Q: A phenylalanine on one of the target's helices lies amid the site, with a leucine, a tyrosine and several charged side chains nearby. The target is S-adenosylmethionine decarboxylase proenzyme from Chrysiogenaceae, with this sequence: MVHALAKHIIVEFYNCNPQIIGDVVLIQQHVEGAITFSTSSIEESFFQPTPENGANGTVITADIRVSIHTWPSHSYAAVDIFTPSNTIDPWLAYDYLKERLEAQYDSATELRRGQIKVGQGSPFQRSFL

The starting design is a 78-residue minibinder: SKEKEEEMQEAVREILRLYRRVKRDPGDEEAADEVAELKERALEVAEEAPDDSKVQIAYDAFLFAADRIEEELRRARQ

The predicted pose of the binder on its target:
Amino acid sequence: MVHALAKHIIVEFYNCNPQIIGDVVLIQQHVEGAITFSTSSIEESFFQPTPENGANGTVITADIRVSIHTWPSHSYAAVDIFTPSNTIDPWLAYDYLKERLEAQYDSATELRRGQIKVGQGSPFQRSFL
Amino acid sequence: SKEKEEEMQEAVREILRLYRRVKRDPGDEEAADEVAELKERALEVAEEAPDDSKVQIAYDAFLFAADRIEEELRRARQ
């Protein structure tokens, strides 16, 4: 039997609002908003402007992290959402960001990370205890 | 204030629990009243801390979740 240790969503947001995705402060606020669906407090939040007048940053909690890089001149944002928690729905954070960035089109791929055999004496199972 | 930040975070945790419940059972007849009660409490906290950015960010996420619950409940009645 194989279980995944984490969900990882790789997201493309197209035709976003350039005024929103070019505002580093507003992007930090939106990513922090997406993270509030975690049951943990924010451990780290780092954002900075890019040479292309966009935003680059990440917000981390114990239960979820979200990273973003925006290109206002292309109305595009690249987002990734990673959670090792079974109780966090990363698609809720995704939906929140889609709406707040005003993305007209989007593409997302969910990756199941850490596919580990359980109950077969795997080395991970021994080290997990 | 730290007190208002904690109050709003608790409201977010409560609305998330309700959201999960409605997703599993969209016919939950008690959920609409619970959303309304939570919205009143969250609004009061937000109005008492207008300059606290952490409270306002959490309130925005709260409203998003509340809207999603209300939409799910409306769809279930059609």

How do the two meet?

A: Every structure and binding outcome here is a computed prediction, with no laboratory measurement behind it. That phenylalanine is the target's F37. From binder helix 1, L16 rests against it and Y19 meets target L92. From binder helix 3, I57, A61 and F64 lie along the target's surface, while D60 and R68 form salt bridges with target R100 and D95, respectively. Each design is built on, and compared with, the best one so far, the incumbent.

Q: Binder A61, in helix 3, sits against target F37. Does A61->V do anything to binding at all?

A: Yes, it is predicted to weaken it. Valine touches target G33, T36, F37 and Y96, but more contact need not mean a better fit. Its branched side chain probably crowds a spot where the helices pass close together. Alanine stays.

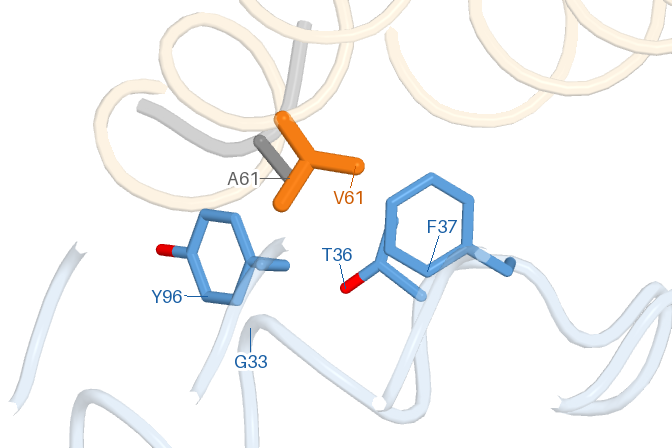
A61->V beside target G33, T36, F37 and Y96, with the old side chain gray, the new one orange and the target's residues blue. These views use one predicted model apiece and draw its polar contacts as dashes; the text goes by what most predictions agree on, which may be fewer bonds.

Q: Binder L16 leans on target F37, and binder R68 lies against target D95 in a salt bridge. Judge L16->R/R68->M: does binding drop?

A: Yes, predicted binding drops sharply, and neither substitution is kept. The binder has no reliable placement, so its new contacts are unknown. A charge beside the aromatic ring and the loss of a salt bridge could both hurt, and this design cannot separate them.

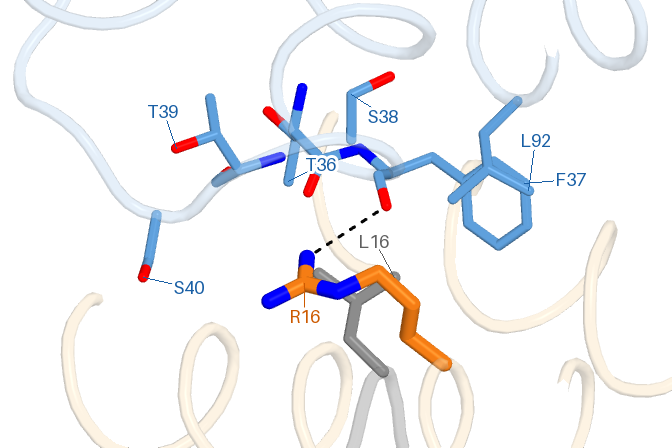
L16->R with target T36, F37, S38, T39, S40 and L92.

Q: Binder Y19, in helix 1, touches target L92. What's the binding outcome of Y19->F?

A: No meaningful shift is predicted, so the incumbent stands. Phenylalanine only grazes target L92. The two side chains differ by a hydroxyl group, which apparently contributes little here.

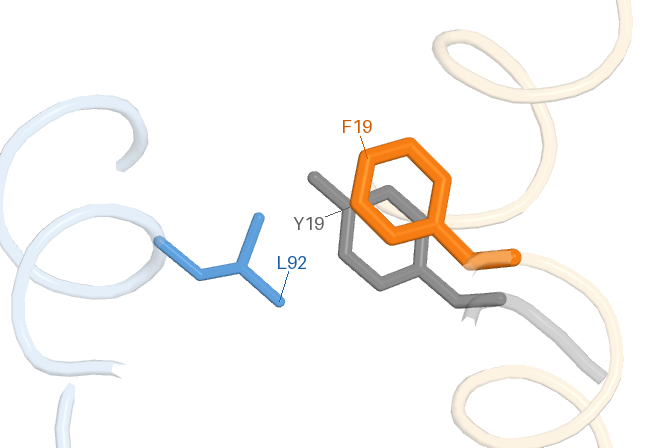
Y19->F beside target L92.

Q: Binder V12, in helix 1, just brushes target T36, while binder F64 contacts target F37, L92, D95, Y96 and E99. Does V12->A/F64->G lose affinity?

A: Yes, much of the predicted affinity is lost, and the pair is dropped. No dependable bound arrangement emerges. Glycine removes a broadly engaged ring and tends to destabilize helices, making it the likelier cause, though the two substitutions come together.

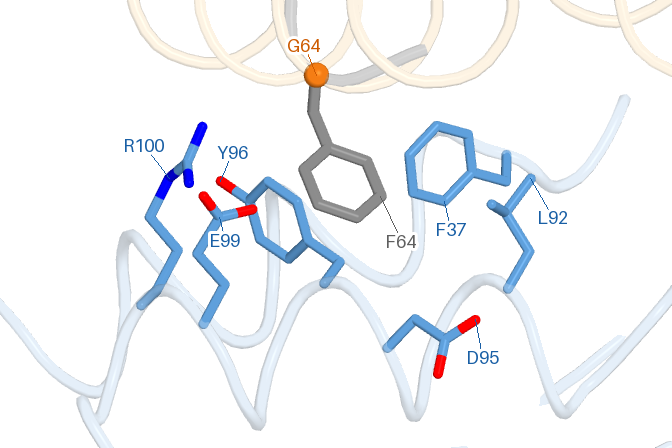
F64->G, laid onto the earlier design's pose, with target F37, L92, D95, Y96, E99 and R100.

Q: Binder L16 and F64 both touch target F37, with F64 also spanning the patch around target Y96. Suppose L16->A/F64->W goes in. What happens to binding?

A: Modelled binding increases, and this becomes the incumbent. W64 keeps the phenylalanine's partners and adds a hydrogen bond to target E99, while A16 only skims target F37 and L92. Binder V12 now meets target F37, and binder A61 gains target G33 and Y96. Binder D60 loses its links to target Y96 and R100, and binder R68 no longer packs against target D95. Tryptophan plausibly suits this partly oily, partly acidic patch by offering both a broad ring and an NH donor, but credit belongs to the pair for now.

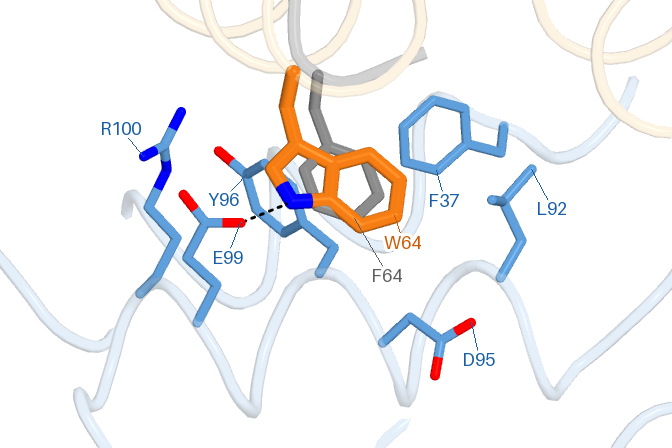
F64->W among target F37, L92, D95, Y96, E99 and R100.

Q: Binder A16 is in faint contact with target F37 and L92. Does A16->R leave the target bound more firmly than the incumbent does?

A: No, far less firmly in the prediction, so A16 remains. The model cannot place the binder with confidence. Arginine is the only change this time, which suggests that a long, charged side chain is poorly suited to these hydrophobic neighbours.

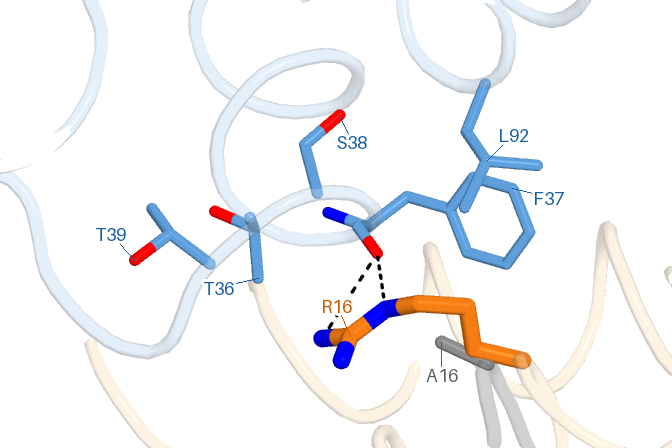
A16->R with target T36, F37, S38, T39 and L92.

Q: Binder Q9, in helix 1, has no consistent contact with the target. Does Q9->L affect binding at all?

A: Yes, it strengthens predicted binding, and L9 joins the incumbent. Leucine settles against target T36. It probably covers the threonine's methyl group, extending the nonpolar contact along helix 1.

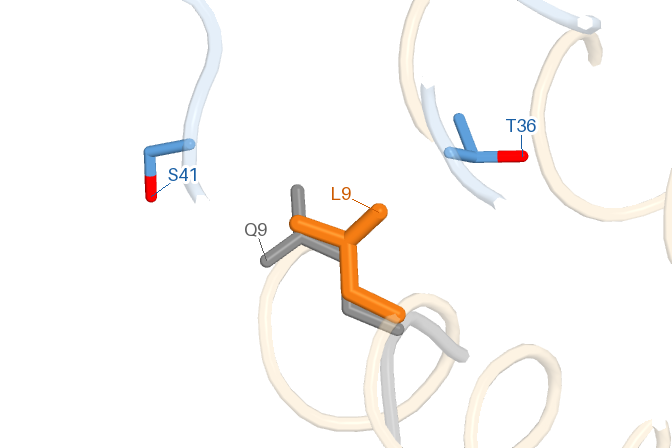
Q9->L near target T36 and S41.

Q: In binder helix 1, A16 still grazes target F37 and L92, and K23 has no regular partner on the target. Judge A16->R/K23->R: does binding fall?

A: Yes, computed binding falls steeply, and the incumbent holds. R16 touches target F37 and L92 and hydrogen-bonds to the F37 backbone, while R23 forms a salt bridge with target D95. However, binder L9 leaves target T36 for S40, S41 and I42, and binder W64 loses target L92. Making room for R16 may displace the existing packing, which would fit the other designs containing it, although the effect of R23 alone is unknown.

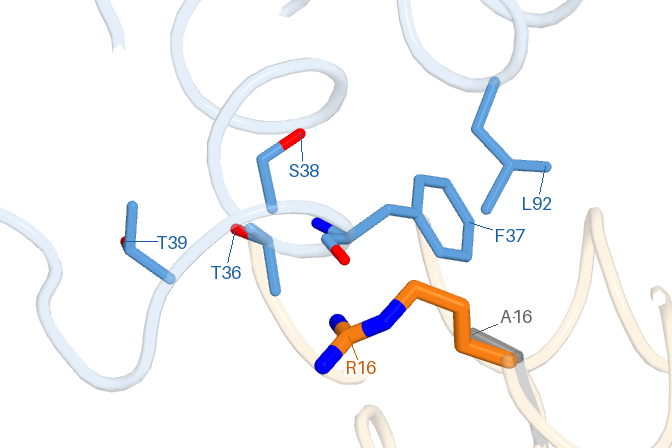
A16->R alongside target T36, F37, S38, T39 and L92.

Q: In the incumbent, binder R68 on helix 3 forms a salt bridge with target E99. What's the outcome of R68->M alone?

A: A reduction in predicted binding, so arginine stays. Methionine finds no lasting target contact. Binder A65 also loses target F37, though binder R13 gains a hydrogen bond to the backbone of target T39. A positive charge seems useful beside this acidic stretch of the target.

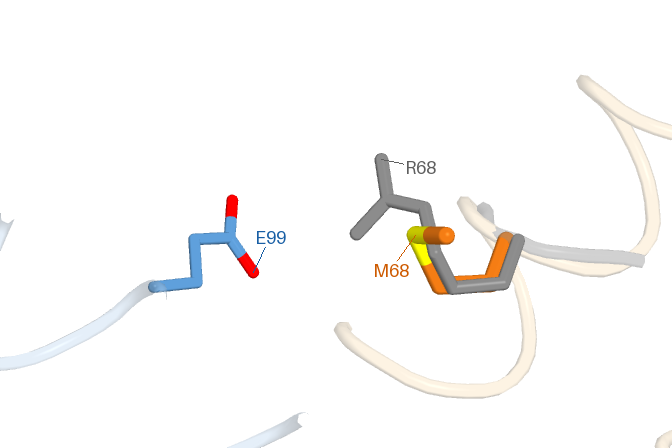
R68->M beside target E99.

Q: Binder W64 now touches target F37, L92, D95, Y96, E99 and R100, with a hydrogen bond to E99. Does W64->K lose affinity?

A: Yes, the predicted loss is large, and W64 is retained. No trustworthy pose results. Lysine might look like a match for the nearby acids, but a thin, flexible chain presumably cannot replace the ring's broad packing surface.

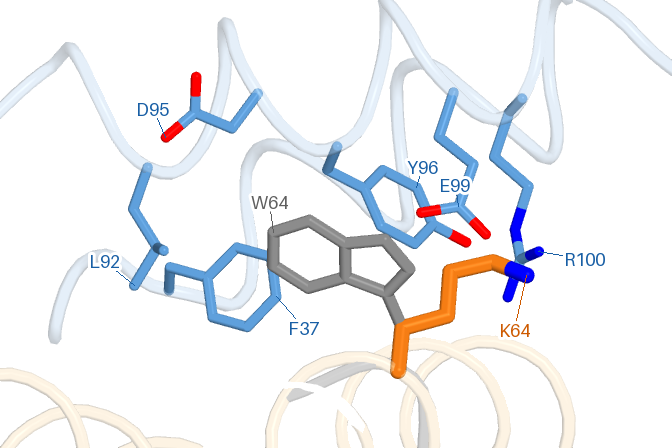
W64->K, laid onto the earlier design's pose, with target F37, L92, D95, Y96, E99 and R100.

Q: Binder I57, in helix 3, rests on target Q29 and E32. If I57->H is introduced, what happens to binding?

A: Binding is expected to decrease greatly, so isoleucine stays. Histidine keeps target Q29 but loses E32. Those polar residues also have nonpolar carbon stems, which histidine may cover less well, though that small change in contacts hardly explains so large an effect.

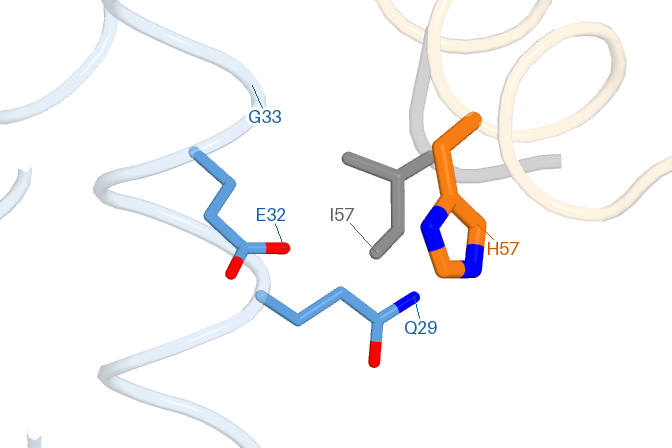
I57->H with target Q29, E32 and G33.

Q: Binder W64 reaches from target F37 to R100 and hydrogen-bonds to target E99. I'm curious whether the reversal, W64->F, holds the target more firmly than the incumbent does.

A: No, less firmly, according to the model. Phenylalanine keeps target L92, D95, Y96 and E99 but loses F37, R100 and the hydrogen bond. Binder D60 regains its links to target Y96 and R100, and binder R20 meets target D89, without making up the difference. This isolates a benefit from tryptophan itself, and it stays.

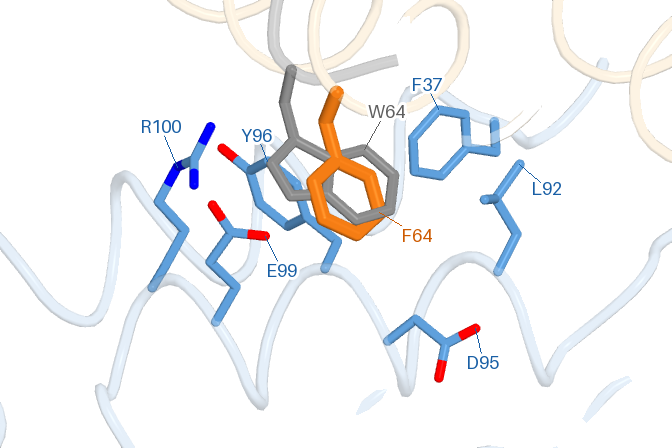
W64->F among target F37, L92, D95, Y96, E99 and R100.

Q: Binder V12 nestles against target T36 and F37. Does V12->I do anything to binding?

A: Yes, it greatly weakens predicted binding, and valine is kept. Isoleucine touches the same target residues, so the contacts do not explain the result. One possibility is that this spot has no room for an extra carbon.

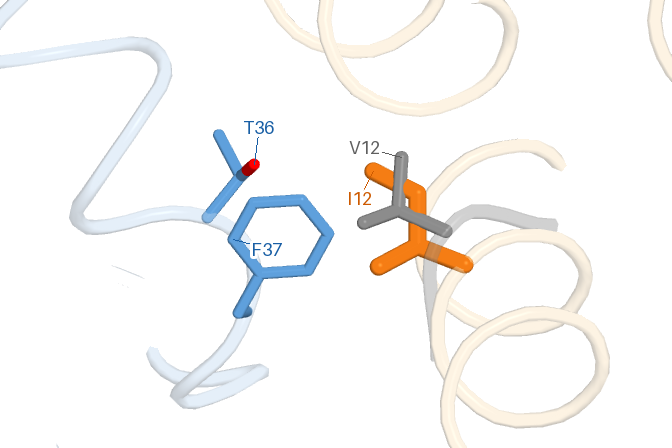
V12->I beside target T36 and F37.

Q: Binder R20, in helix 1, lightly brushes target D89, and binder S53, in helix 3, has no persistent target contact. Judge R20->F/S53->T: does binding drop?

A: Yes, it drops in the prediction, and neither is carried forward. F20 lies against target D89 and L92, while T53 still finds no partner. Trading a positive charge for a nonpolar ring beside an aspartate may be unfavorable, but threonine is also a modest helix former, and neither substitution is isolated.

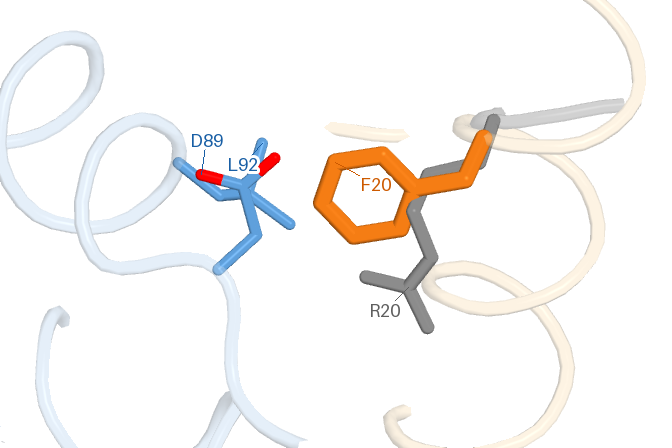
R20->F with target D89 and L92.

Q: Binder R13, in helix 1, lies against T39 in a target loop. What's the binding outcome of R13->H?

A: A predicted improvement, and H13 enters the incumbent. Histidine keeps the contact with target T39 and adds a hydrogen bond to the backbone of target T36. Its compact ring may position a donor there while giving up less flexibility than arginine would.

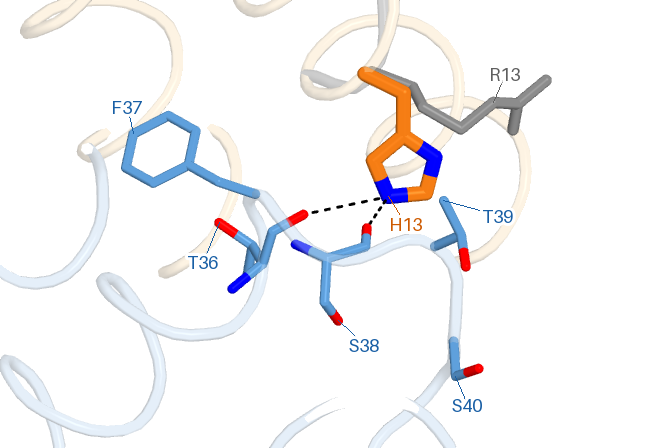
R13->H with target T36, F37, S38, T39 and S40.

Q: With H13 in place, binder W64 has the same target partners, including F37, R100 and its hydrogen bond to E99. Does W64->F lose affinity in this setting?

A: Yes, computed affinity is lost, and tryptophan remains. Phenylalanine again gives up target F37, R100 and the hydrogen bond. Binder R68 gains packing and a salt bridge with target D95, but that apparently cannot replace what the larger ring supplies.

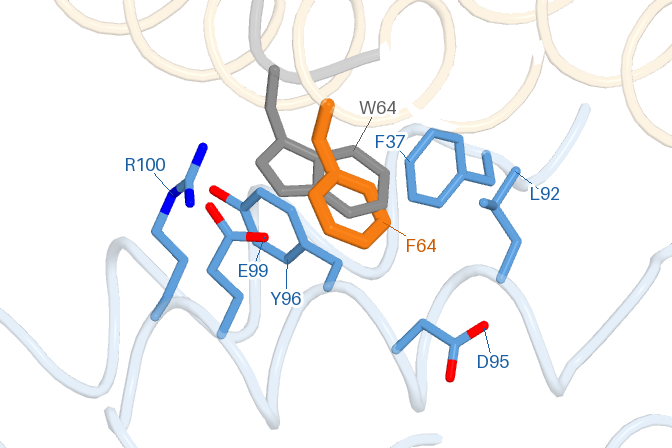
W64->F alongside target F37, L92, D95, Y96, E99 and R100.

Q: In binder helix 3, A58 scarcely reaches target T36, and A61 fits against target G33, F37 and Y96. Suppose A58->L/A61->E is introduced. What happens to binding?

A: Predicted binding decreases heavily, and both alanines stay. The complex has no well-defined arrangement. Glutamate probably forces bulk and charge into a space where even valine is disfavored, though the leucine could add crowding of its own.

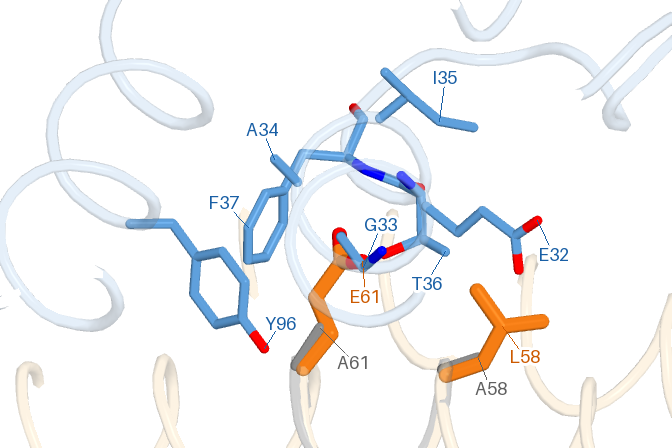
A58->L/A61->E, laid onto the earlier design's pose, with target E32, G33, A34, I35, T36, F37 and Y96.

Q: Binder I57 still contacts target Q29 and E32. Does I57->Y leave the target bound more firmly than the incumbent does?

A: No, about as firmly in the model, so I57 is retained. Tyrosine keeps both partners, while binder L9 gains target T39 and binder D60 hydrogen-bonds to target Q29. A ring is evidently acceptable here, and covering both target residues may be what distinguishes tyrosine and isoleucine from histidine.

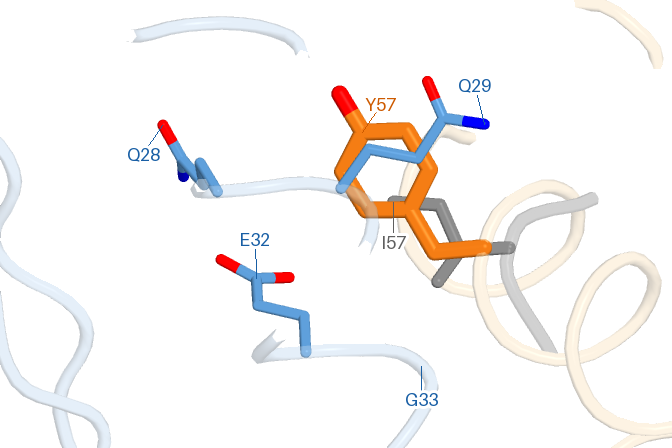
I57->Y with target Q28, Q29, E32 and G33.

Q: Binder V12 still sits against target T36 and F37. Does V12->A alone do anything to binding?

A: Not really, it is predicted to be neutral, and the incumbent stands. Alanine keeps target T36 but loses F37, and binder W64 loses target R100. Meanwhile binder A16, R20 and A58 settle against target F37, D89 and T36, respectively, which may compensate. This position seems to tolerate shrinking much better than growth, which also points to glycine as the main problem in V12->A/F64->G.

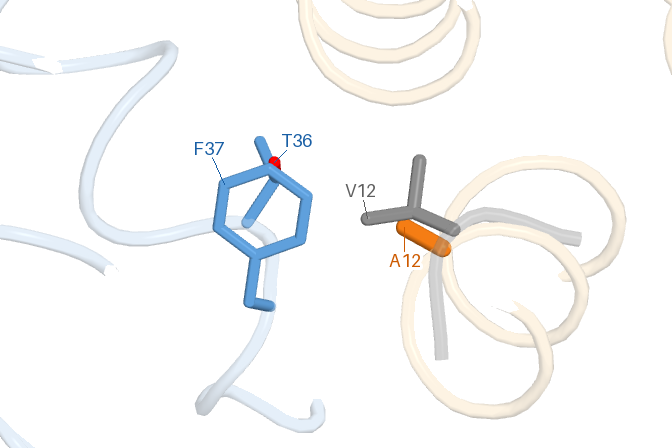
V12->A beside target T36 and F37.

Q: Which design comes out best overall?

A: The one carrying Q9->L/R13->H/L16->A/F64->W. It is predicted to bind far better than the starting design, and its interface is modelled with confidence. Its sequence is: SKEKEEEMLEAVHEIARLYRRVKRDPGDEEAADEVAELKERALEVAEEAPDDSKVQIAYDAFLWAADRIEEELRRARQ

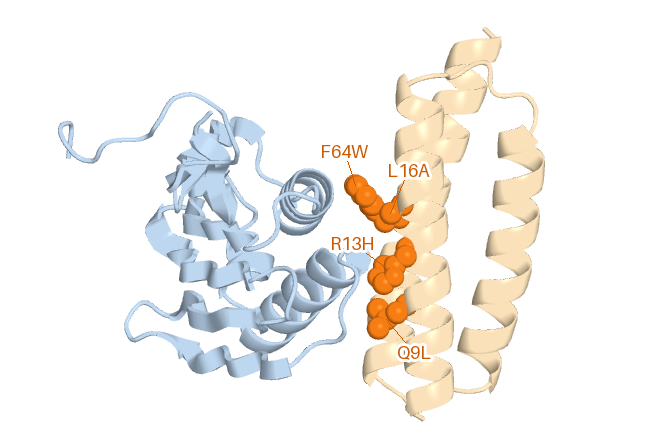
The whole final complex, with the target pale blue, the binder pale orange and the side chains that differ from the start as orange spheres.

Q: What does this target want from a binder?

A: The predictions favor a close, nonpolar fit around target F37, supplied by binder V12, A61, W64 and A65. At binder position 64 they prefer tryptophan, which spans the patch around target L92 and Y96 and hydrogen-bonds to target E99. Small side chains suit the binder positions nearby: alanine at 61, and valine or alanine at 12. Alanine also serves at 16, though its advantage over leucine is never isolated.

Around that core, they favor leucine at binder position 9 against target T36, histidine at 13 bonding to the T36 backbone, and isoleucine or tyrosine at 57 across target Q29 and E32. Either tyrosine or phenylalanine serves at binder position 19, beside target L92. Binder R68 and R20 pair with target E99 and D89, with clearer evidence for R68.

The predictions argue against arginine at binder position 16, extra bulk at 12 or 61, histidine at 57, a smaller side chain at 64 and loss of the charge at 68. Added contacts are no guarantee of better predicted binding, especially when they disturb the fit around target F37.